The target is a putative DNA-binding protein with a helix-turn-helix domain, from a viral metagenome, and the sequence here may be one domain of it. The site is a mostly helical surface that extends into a loop near the end of the chain.

Target sequence: MSENTRRNDLDIAANIVRLAKDGMRKTHIQFGANLSWSLTVRYLKKMVSGGLLVIESDKQYYATKEGKRWLGYYDRMMAVTPEELVS

The starting binder is a nanobody: QVQLVESGGGLVQAGGSLRLSCAASGFTSGISLMAWYRQAPGKEREWVAAITSYGSTTRYADSVKGRFTISRDNAKNTVYLQMNSLKPEDTAVYYCNVKILRLFRPGESYWGQGTQVTVSA

Predicted starting complex, target first:
């Protein structure tokens, strides 16, 4: 399986986690991530179910601690910096 | 399960060249960063070079820039380290490392067994 076929999923998820660090409503995530409504709903459902996001009573999506850790790993891999002292 | 096998090490005189190979198997989905590390006797393992799986982005430790080139053959799932202008201080066991990130999974790291490079004066 070509890794290029799967890279877009991770890029989109990383962008959504970054947008949701301090809370963000679904429509603002859609706009910020440049996604169709159906893709936005699908990603948010997967990401909440997968523990990278949580939705709170204010109807905003928040990055979880696990989501922020995951994003950190993503950012370090994209920087091509396999050993990093900065968290 | 990801497995890594290094080869290509050996004994070479200073100024010479070697090409290391790391054959990877068991990759599934996600993105990967393939890297070379080295460990000289009595020293800590240090990073040498890295290449991302999806792009041509490469990085090198300052001590090897201009002398070493990392490359990848996606058809063979193999990463290479071309080492030119070798110096005695390049003597070490060289290790291949793969870091993998998948959606909804913690990042993973796998190591090969190592291949010895010895550079004589």
């Amino acid at each position: 399986m070509s890794e290029n076929t799967r890279r877009n999923d991770l890029d989109i998820a990383a962008n959504i986690v970054r947008l949701a660090k301090d809370g963000m409503r679904k429509t603002h995530i859609q706009f910020g991530a440049n996604l169709s409504w159906s893709l936005t709903v699908r990603y948010l459902k997967k990401m909440v179910s997968g523990g990278l996001l949580v939705i709170e009573s204010d109807k905003q999506y928040y990055a979880t601690k696990e989501g922020k850790r995951w994003l950190g790993y993503y950012d370090r891999m994209m920087a091509v910096t396999p050993e990093e002292l900065v968290s | 399960q990801v497995q890594l096998v290094e080869s290509g090490g050996g004994l070479v005189q200073a100024g010479g060249s070697l090409r290391l190979s790391c054959a990877a198997s068991g990759f599934t989905s996600g993105i990967s960063l393939m890297a070379w590390y080295r460990q000289a006797p009595g020293k800590e393992r240090e990073w040498v070079a890295a290449i991302t799986s999806y792009g041509s982005t490469t990085r090198y430790a300052d001590s090897v820039k201009g002398r070493f080139t990392i490359s990848r053959d996606n058809a063979k799932n193999t990463v290479y380290l071309q080492m030119n202008s070798l110096k005695p201080e390049d003597t070490a066991v060289y290790y291949c490392n793969v870091k993998i990130l998948r959606l909804f999974r913690p990042g993973e790291s796998y190591w090969g067994q190592g291949t010895q490079v010895t550079v004589s004066a």

All structures and binding effects described here are predicted by computation, and none has been measured. Each step mutates the parent, meaning the best design so far. Mutations are always in the binder, whose three variable loops are CDR1, CDR2 and CDR3.

## Step 1: Lys99 and Ser109

In CDR3, Lys99 rests against target Tyr73, while Ser109 has no steady partner. What does Lys99→Leu/Ser109→Asp do?

The pair comes out ahead in the prediction and becomes the parent. Leu99 keeps the Tyr73 contact, and Asp109 meets the same ring while forming a salt bridge with target Arg76. Trading a positive charge for a negative one near that arginine probably helps, but the pose also shifts, and neither mutation is isolated.

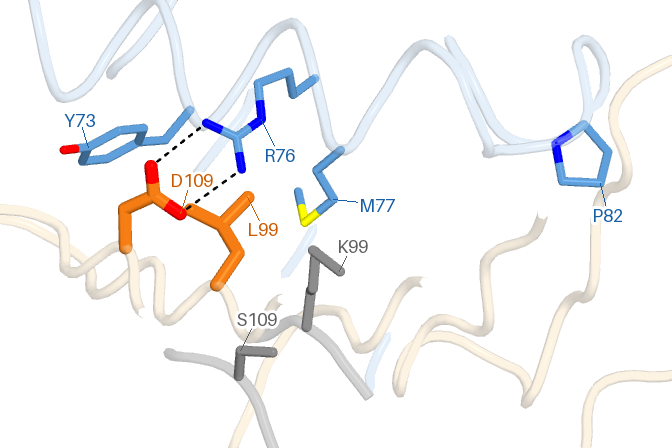
Lys99→Leu/Ser109→Asp, with old side chains gray, new ones orange, and target residues including Tyr73 and Arg76 blue. Here and below, any dashes link polar atoms that lie close in one sampled model; the text follows the consensus of the predictions, so the two can differ.

## Step 2: Leu101

Leu101 in CDR3 sits among target Leu10, Trp70, Tyr74 and Met77. How does Leu101→Trp fare?

It comes out far behind in the prediction. Tryptophan keeps those neighbours, adds target Tyr73 and hydrogen-bonds to the Trp70 backbone. The contacts do not explain the loss, though the double ring may fit this hydrophobic patch less comfortably.

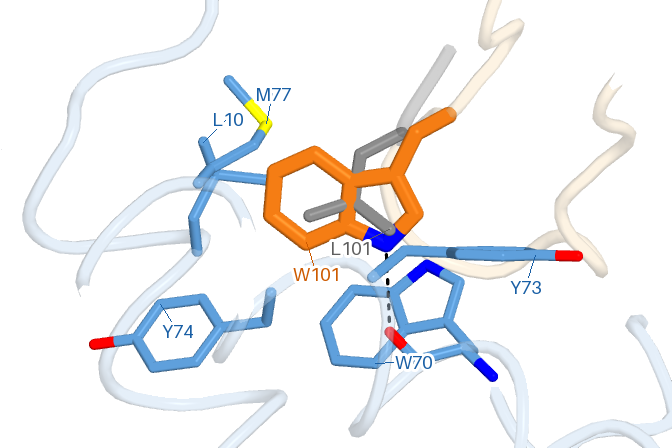
Leu101→Trp among target Leu10, Trp70, Tyr73, Tyr74 and Met77.

## Step 3: Tyr54 and Leu99

Tyr54 in CDR2 touches target Arg7, Leu10 and Met77, and binder Leu99 touches target Tyr73. What follows from Tyr54→Ser/Leu99→Thr?

The prediction puts the two designs about level, so the parent stays. In a shifted pose, Ser54 hydrogen-bonds to target Glu84, while Thr99 contacts target Tyr73 and Met77 and hydrogen-bonds to Arg76. New polar contacts may offset the lost aromatic packing.

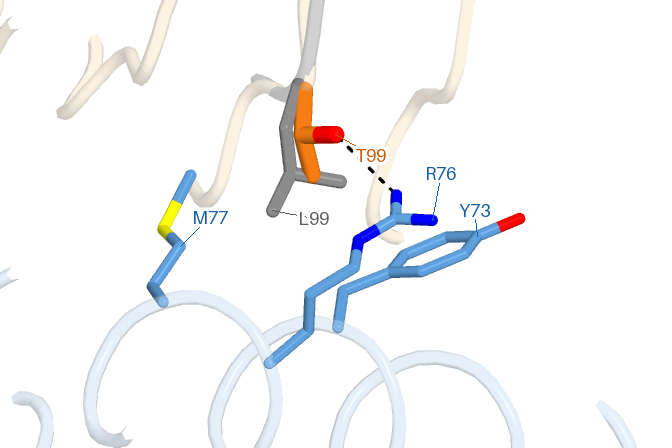
Leu99→Thr beside target Tyr73, Arg76 and Met77.

## Step 4: Leu101 and Leu103

Binder Leu101 occupies the patch around target Trp70, and Leu103, also in CDR3, lies against target Asp9 and Leu10. Where does Leu101→Glu/Leu103→Val land?

This variant comes out behind in the prediction. Val103 keeps the same partners, and Glu101 hydrogen-bonds to target Trp70 and the Tyr74 backbone. Those bonds may not repay the cost of burying a charge, although the shorter valine could also contribute.

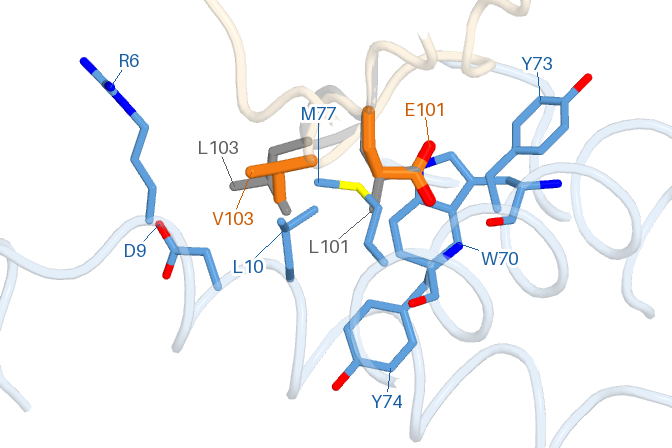
Leu101→Glu/Leu103→Val with target residues including Asp9, Leu10, Trp70 and Tyr74.

## Step 5: Ser53

Ser53 in CDR2 makes no lasting contact with the target. Does Ser53→Lys matter?

It comes out about even in the prediction and is not kept. The lysine only grazes target Ser87, so it probably remains mostly in solvent.

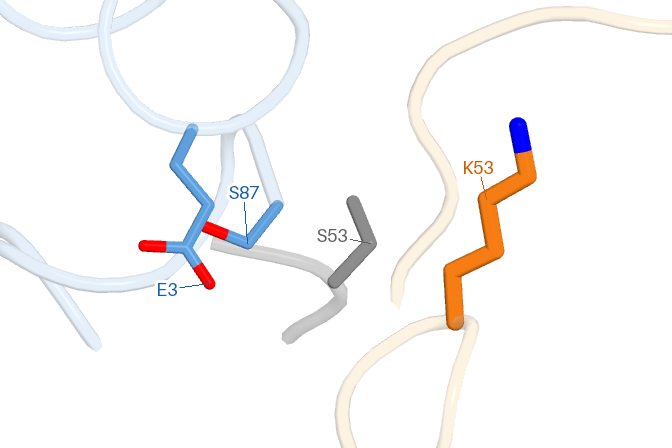
Ser53→Lys with target Glu3 and Ser87.

## Step 6: Arg59 and Leu101

Arg59 in CDR2 leans on target Val80, while binder Leu101 contacts target Leu10, Trp70, Tyr74 and Met77. What happens with Arg59→Val/Leu101→Tyr?

The design comes out far behind in the prediction. No reliable pose emerges, so its contacts cannot be read. A poorly fitting ring at 101 would agree with step 2, but removing the arginine may matter too.

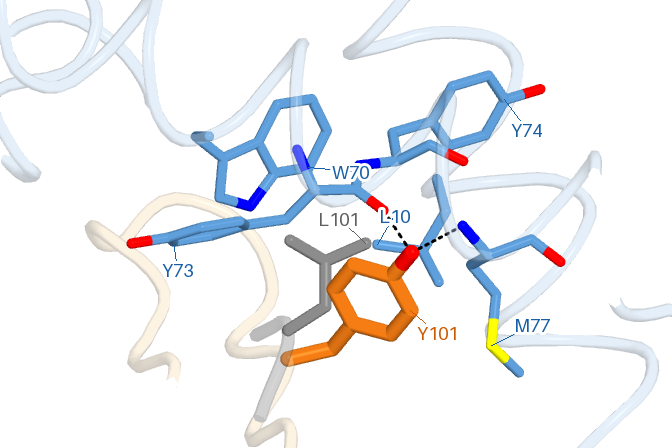
Leu101→Tyr with target Leu10, Trp70, Tyr73, Tyr74 and Met77.

## Step 7: Ser32 and Leu101

Ser32 in CDR1 just brushes target Met77, part of the patch that binder Leu101 covers. How does Ser32→Met/Leu101→Asp compare with the parent?

In the prediction it comes out far behind, and its placement on the target is uncertain. A short, charged aspartate seems ill suited to hydrophobic neighbours, though the methionine's effect cannot be separated out.

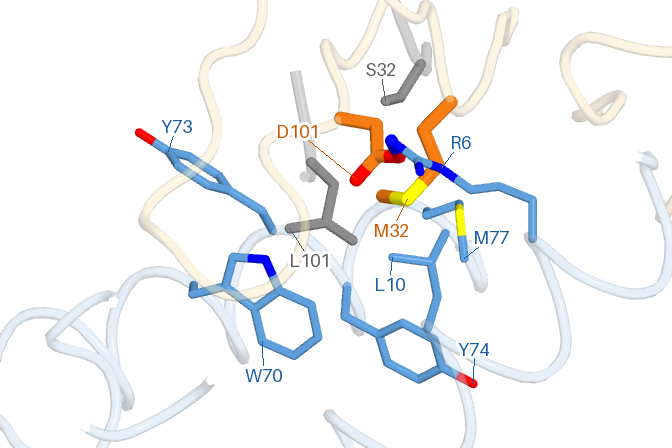
Ser32→Met/Leu101→Asp with target residues including Leu10, Trp70 and Met77.

## Step 8: Phe104

Phe104 in CDR3 lies across target Tyr43, Lys46 and Met47. What is the effect of Phe104→Gln?

Glutamine comes out ahead in the prediction and is carried forward. It touches only Lys46, but binder Leu99 gains target Met77, binder Leu103 exchanges target Leu10 for Ala13, and binder Tyr54 hydrogen-bonds to the backbone of target Thr5. A flexible polar side chain may let the loop settle better, despite a lost backbone hydrogen bond between binder Arg105 and target Trp70.

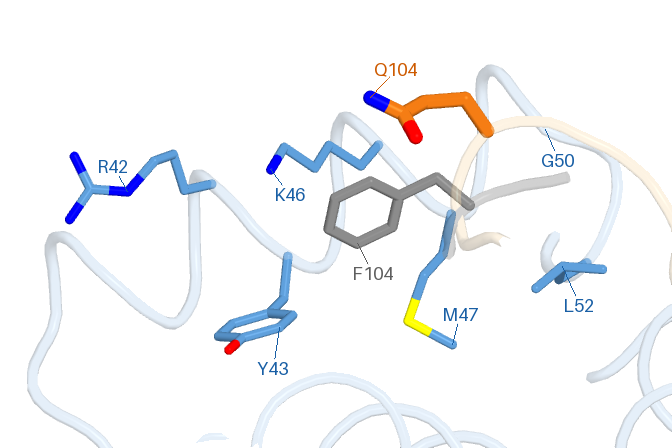
Phe104→Gln near target Tyr43, Lys46 and Met47.

## Step 9: Gly107

Gly107 in CDR3 makes only glancing contact with target Trp70 and Tyr73. What does Gly107→Phe bring?

It comes out far behind in the prediction. The ring reaches target Glu66, Arg69, Trp70 and Tyr73, but the pose moves, separating binder Leu33 from target Met77 and binder Trp47 from target Val80. Making room for it apparently disturbs packing elsewhere.

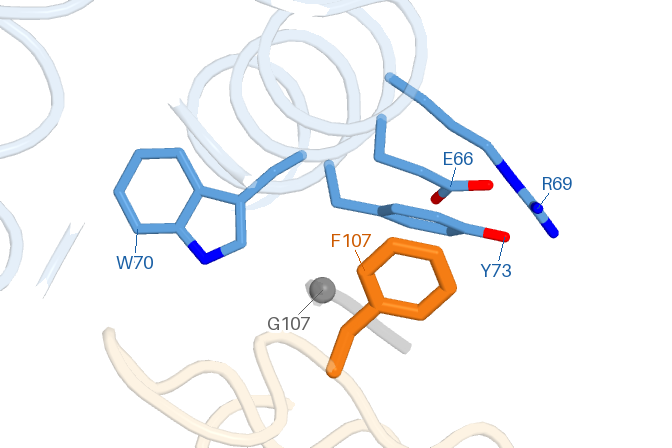
Gly107→Phe beside target Glu66, Arg69, Trp70 and Tyr73.

## Step 10: Thr52 and Gln104

Thr52 in CDR2 contacts target Thr81, and binder Gln104 contacts target Lys46. How does Thr52→Asn/Gln104→Phe turn out?

The pair comes out behind in the prediction. Asn52 finds no steady partner, and Phe104 regains target Tyr43 and Met47 while binder Leu103 loses target Ala13 and Tyr43. The ring may compete with its neighbour, but either mutation could be responsible.

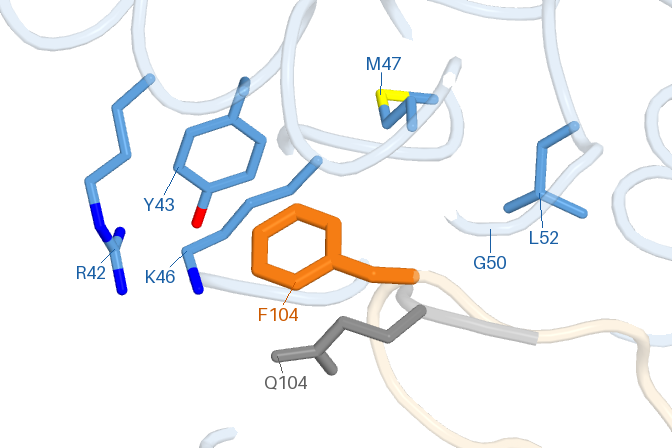
Gln104→Phe near target Tyr43, Lys46 and Met47.

## Step 11: Ser32 and Thr52

Binder Ser32 scarcely reaches target Met77, and binder Thr52 rests on target Thr81. What comes of Ser32→Thr/Thr52→Arg?

Together they come out ahead in the prediction, giving a new parent. Thr32 packs against Met77, while Arg52 runs along target Met77, Met78 and Thr81, hydrogen-bonds to the Thr81 backbone and forms a salt bridge with Glu83. Arginine's long stem and charged tip seem suited to a hydrophobic surface beside an acidic loop, though neither mutation is tested alone.

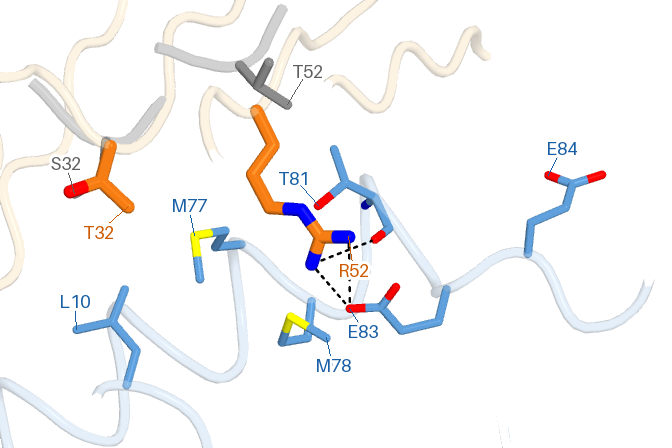
Ser32→Thr/Thr52→Arg with target residues including Met77, Met78, Thr81 and Glu83.

## Step 12: Gln104

Binder Gln104 still touches only target Lys46. Does Gln104→Trp help or hurt?

Tryptophan comes out far behind in the prediction. It adds target Tyr43 and Met47, but binder Arg52 loses its bonds to target Thr81 and Glu83. Bulk in CDR3 may therefore alter how CDR2 meets the target.

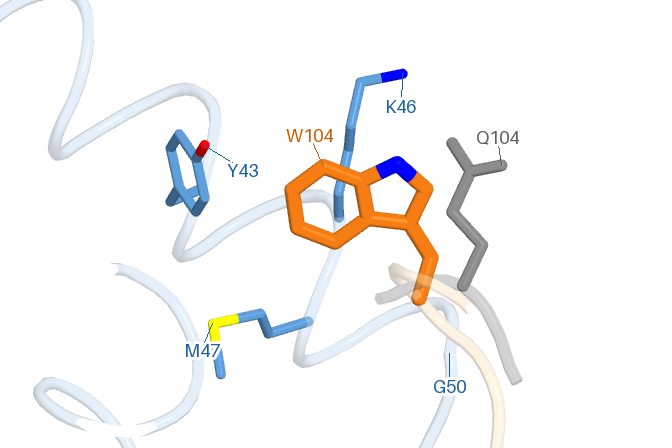
Gln104→Trp beside target Tyr43, Lys46, Met47 and Gly50.

## Step 13: Gly107

Binder Gly107 skims target Trp70 and Tyr73. What does one added methyl group do in Gly107→Ala?

The variant comes out behind in the prediction. Ala107 contacts both rings and its backbone hydrogen-bonds to target Glu66 and Arg69, while binder Thr32 loses target Met77. Glycine may allow a turn or close approach that even alanine hinders.

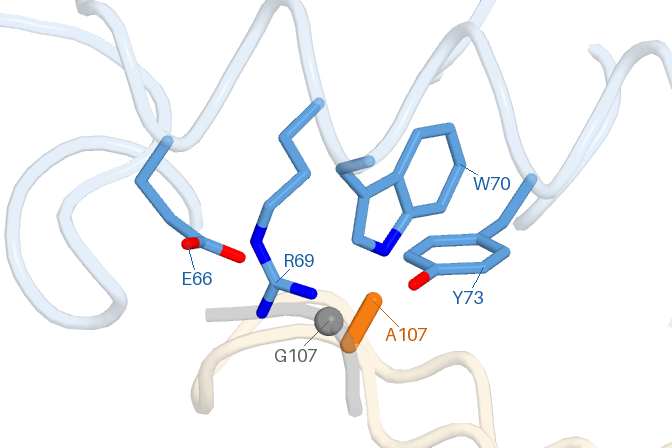
Gly107→Ala with target Glu66, Arg69, Trp70 and Tyr73.

## Step 14: Gln104

With Thr32 and Arg52 in the parent, binder Gln104 lies against target Lys46. How does Gln104→Phe fare alone?

It comes out far behind in the prediction. The ring again covers target Tyr43, Lys46 and Met47, but binder Arg52 loses its hydrogen bond and salt bridge, and binder Thr32 leaves target Met77. As with tryptophan, local packing seems to come at the expense of other loops.

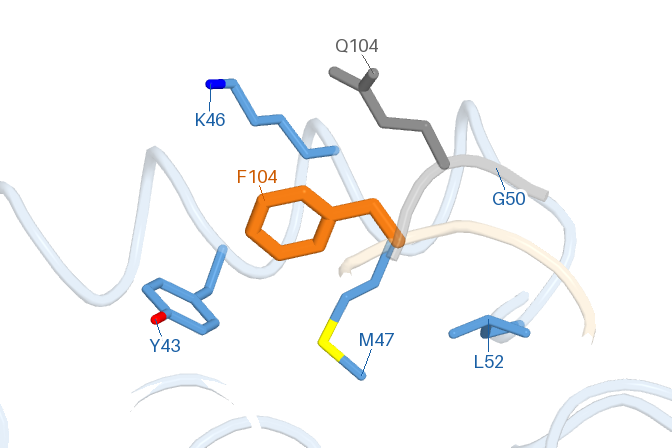
Gln104→Phe with target Tyr43, Lys46, Met47, Gly50 and Leu52.

## Step 15: Gly107

The parent's Gly107 lies just within reach of target Trp70 and Tyr73. What about Gly107→Thr?

Threonine comes out behind in the prediction. It touches Tyr73, while binder Leu101 loses target Met77 and binder Leu103 loses target Asp9 and Met47. A side chain here probably disturbs the loop that presents both leucines.

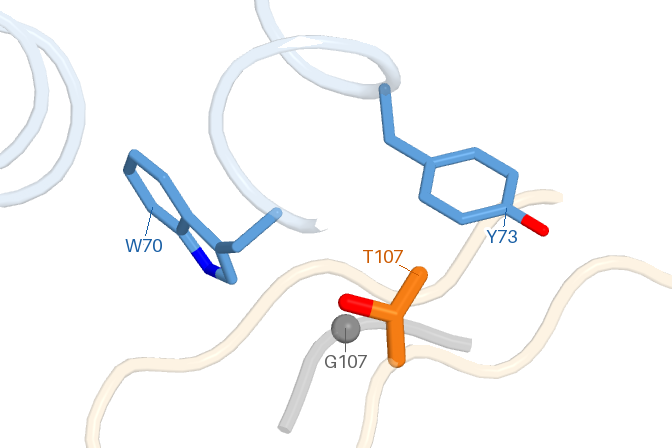
Gly107→Thr beside target Trp70 and Tyr73.

## Step 16: Tyr54

Binder Tyr54 now contacts target Asn8 and hydrogen-bonds to target Asp11. What does Tyr54→Asn change?

The result is about level in the prediction, and the parent is retained. Asn54 has no stable contact, and binder Thr32 loses target Met77. As in step 3, the tyrosine's contacts appear dispensable.

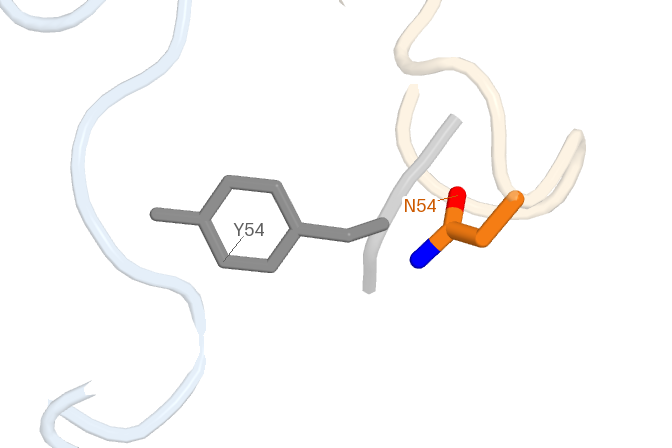
Tyr54→Asn, with the old binder laid onto the new pose and no target residue close enough to draw.

## Step 17: Glu108

Glu108 in CDR3 only grazes target Tyr73. Where does Glu108→Tyr leave the design?

It comes out far behind in the prediction. Tyr108 also just grazes that ring, binder Asp109 gains a hydrogen bond to it, and binder Thr32 loses target Met77. These small changes do not explain so large a loss.

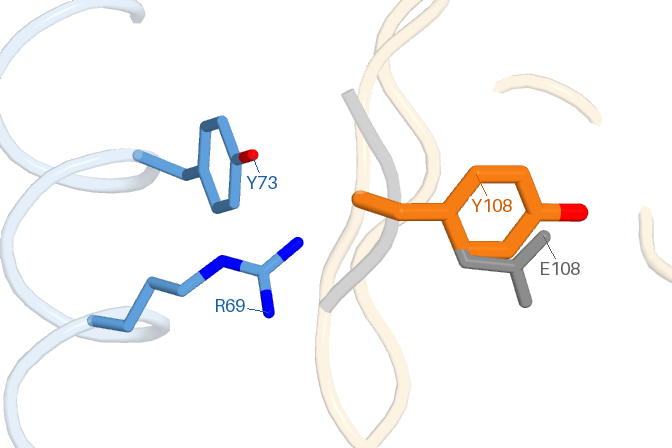
Glu108→Tyr near target Arg69 and Tyr73.

## What the target favors

The best design is the one from step 11, carrying Ser32→Thr/Thr52→Arg/Lys99→Leu/Phe104→Gln/Ser109→Asp. It comes out far ahead of the start in the prediction, with a confidently modelled interface.

Final sequence: QVQLVESGGGLVQAGGSLRLSCAASGFTSGITLMAWYRQAPGKEREWVAAIRSYGSTTRYADSVKGRFTISRDNAKNTVYLQMNSLKPEDTAVYYCNVLILRLQRPGEDYWGQGTQVTVSA

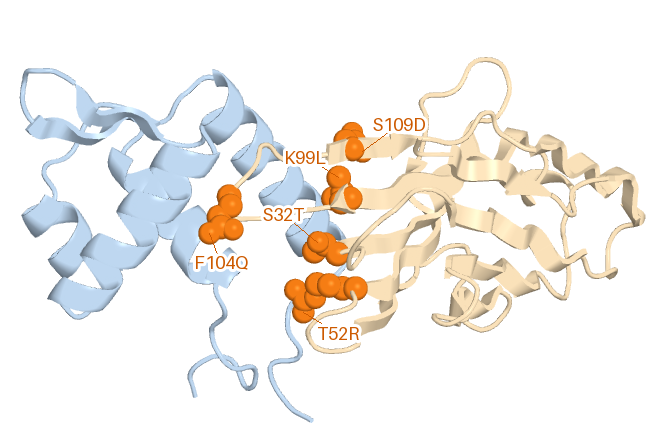
The final complex, with the target pale blue, the binder pale orange and side chains that differ from the start as orange spheres.

The predictions favor moderately sized hydrophobic side chains at the centre of the interface. Binder Leu101 sits among target Leu10, Trp70, Tyr73, Tyr74 and Met77, with binder Leu99, Thr32 and Leu33 also covering Met77. Binder Leu103 reaches target Ala13, Tyr43 and Met47, and binder Trp47 and Ala50 meet target Val80.

Around this centre, they favor complementary charges: binder Asp109 with target Arg76, binder Arg52 with target Glu83, and binder Arg59 with target Glu84. In CDR3 they prefer glutamine at 104, glycine at 107 and, for unclear reasons, glutamate over tyrosine at 108. Binder positions 53 and 54 tolerate the mutations tried.

The predictions disfavor aromatic or acidic residues at binder position 101, though only tryptophan is tested alone, along with aromatic rings at 104 and every side chain tried at 107. A residue that gains contacts of its own can still weaken predicted binding, so each mutation is best judged across the whole interface.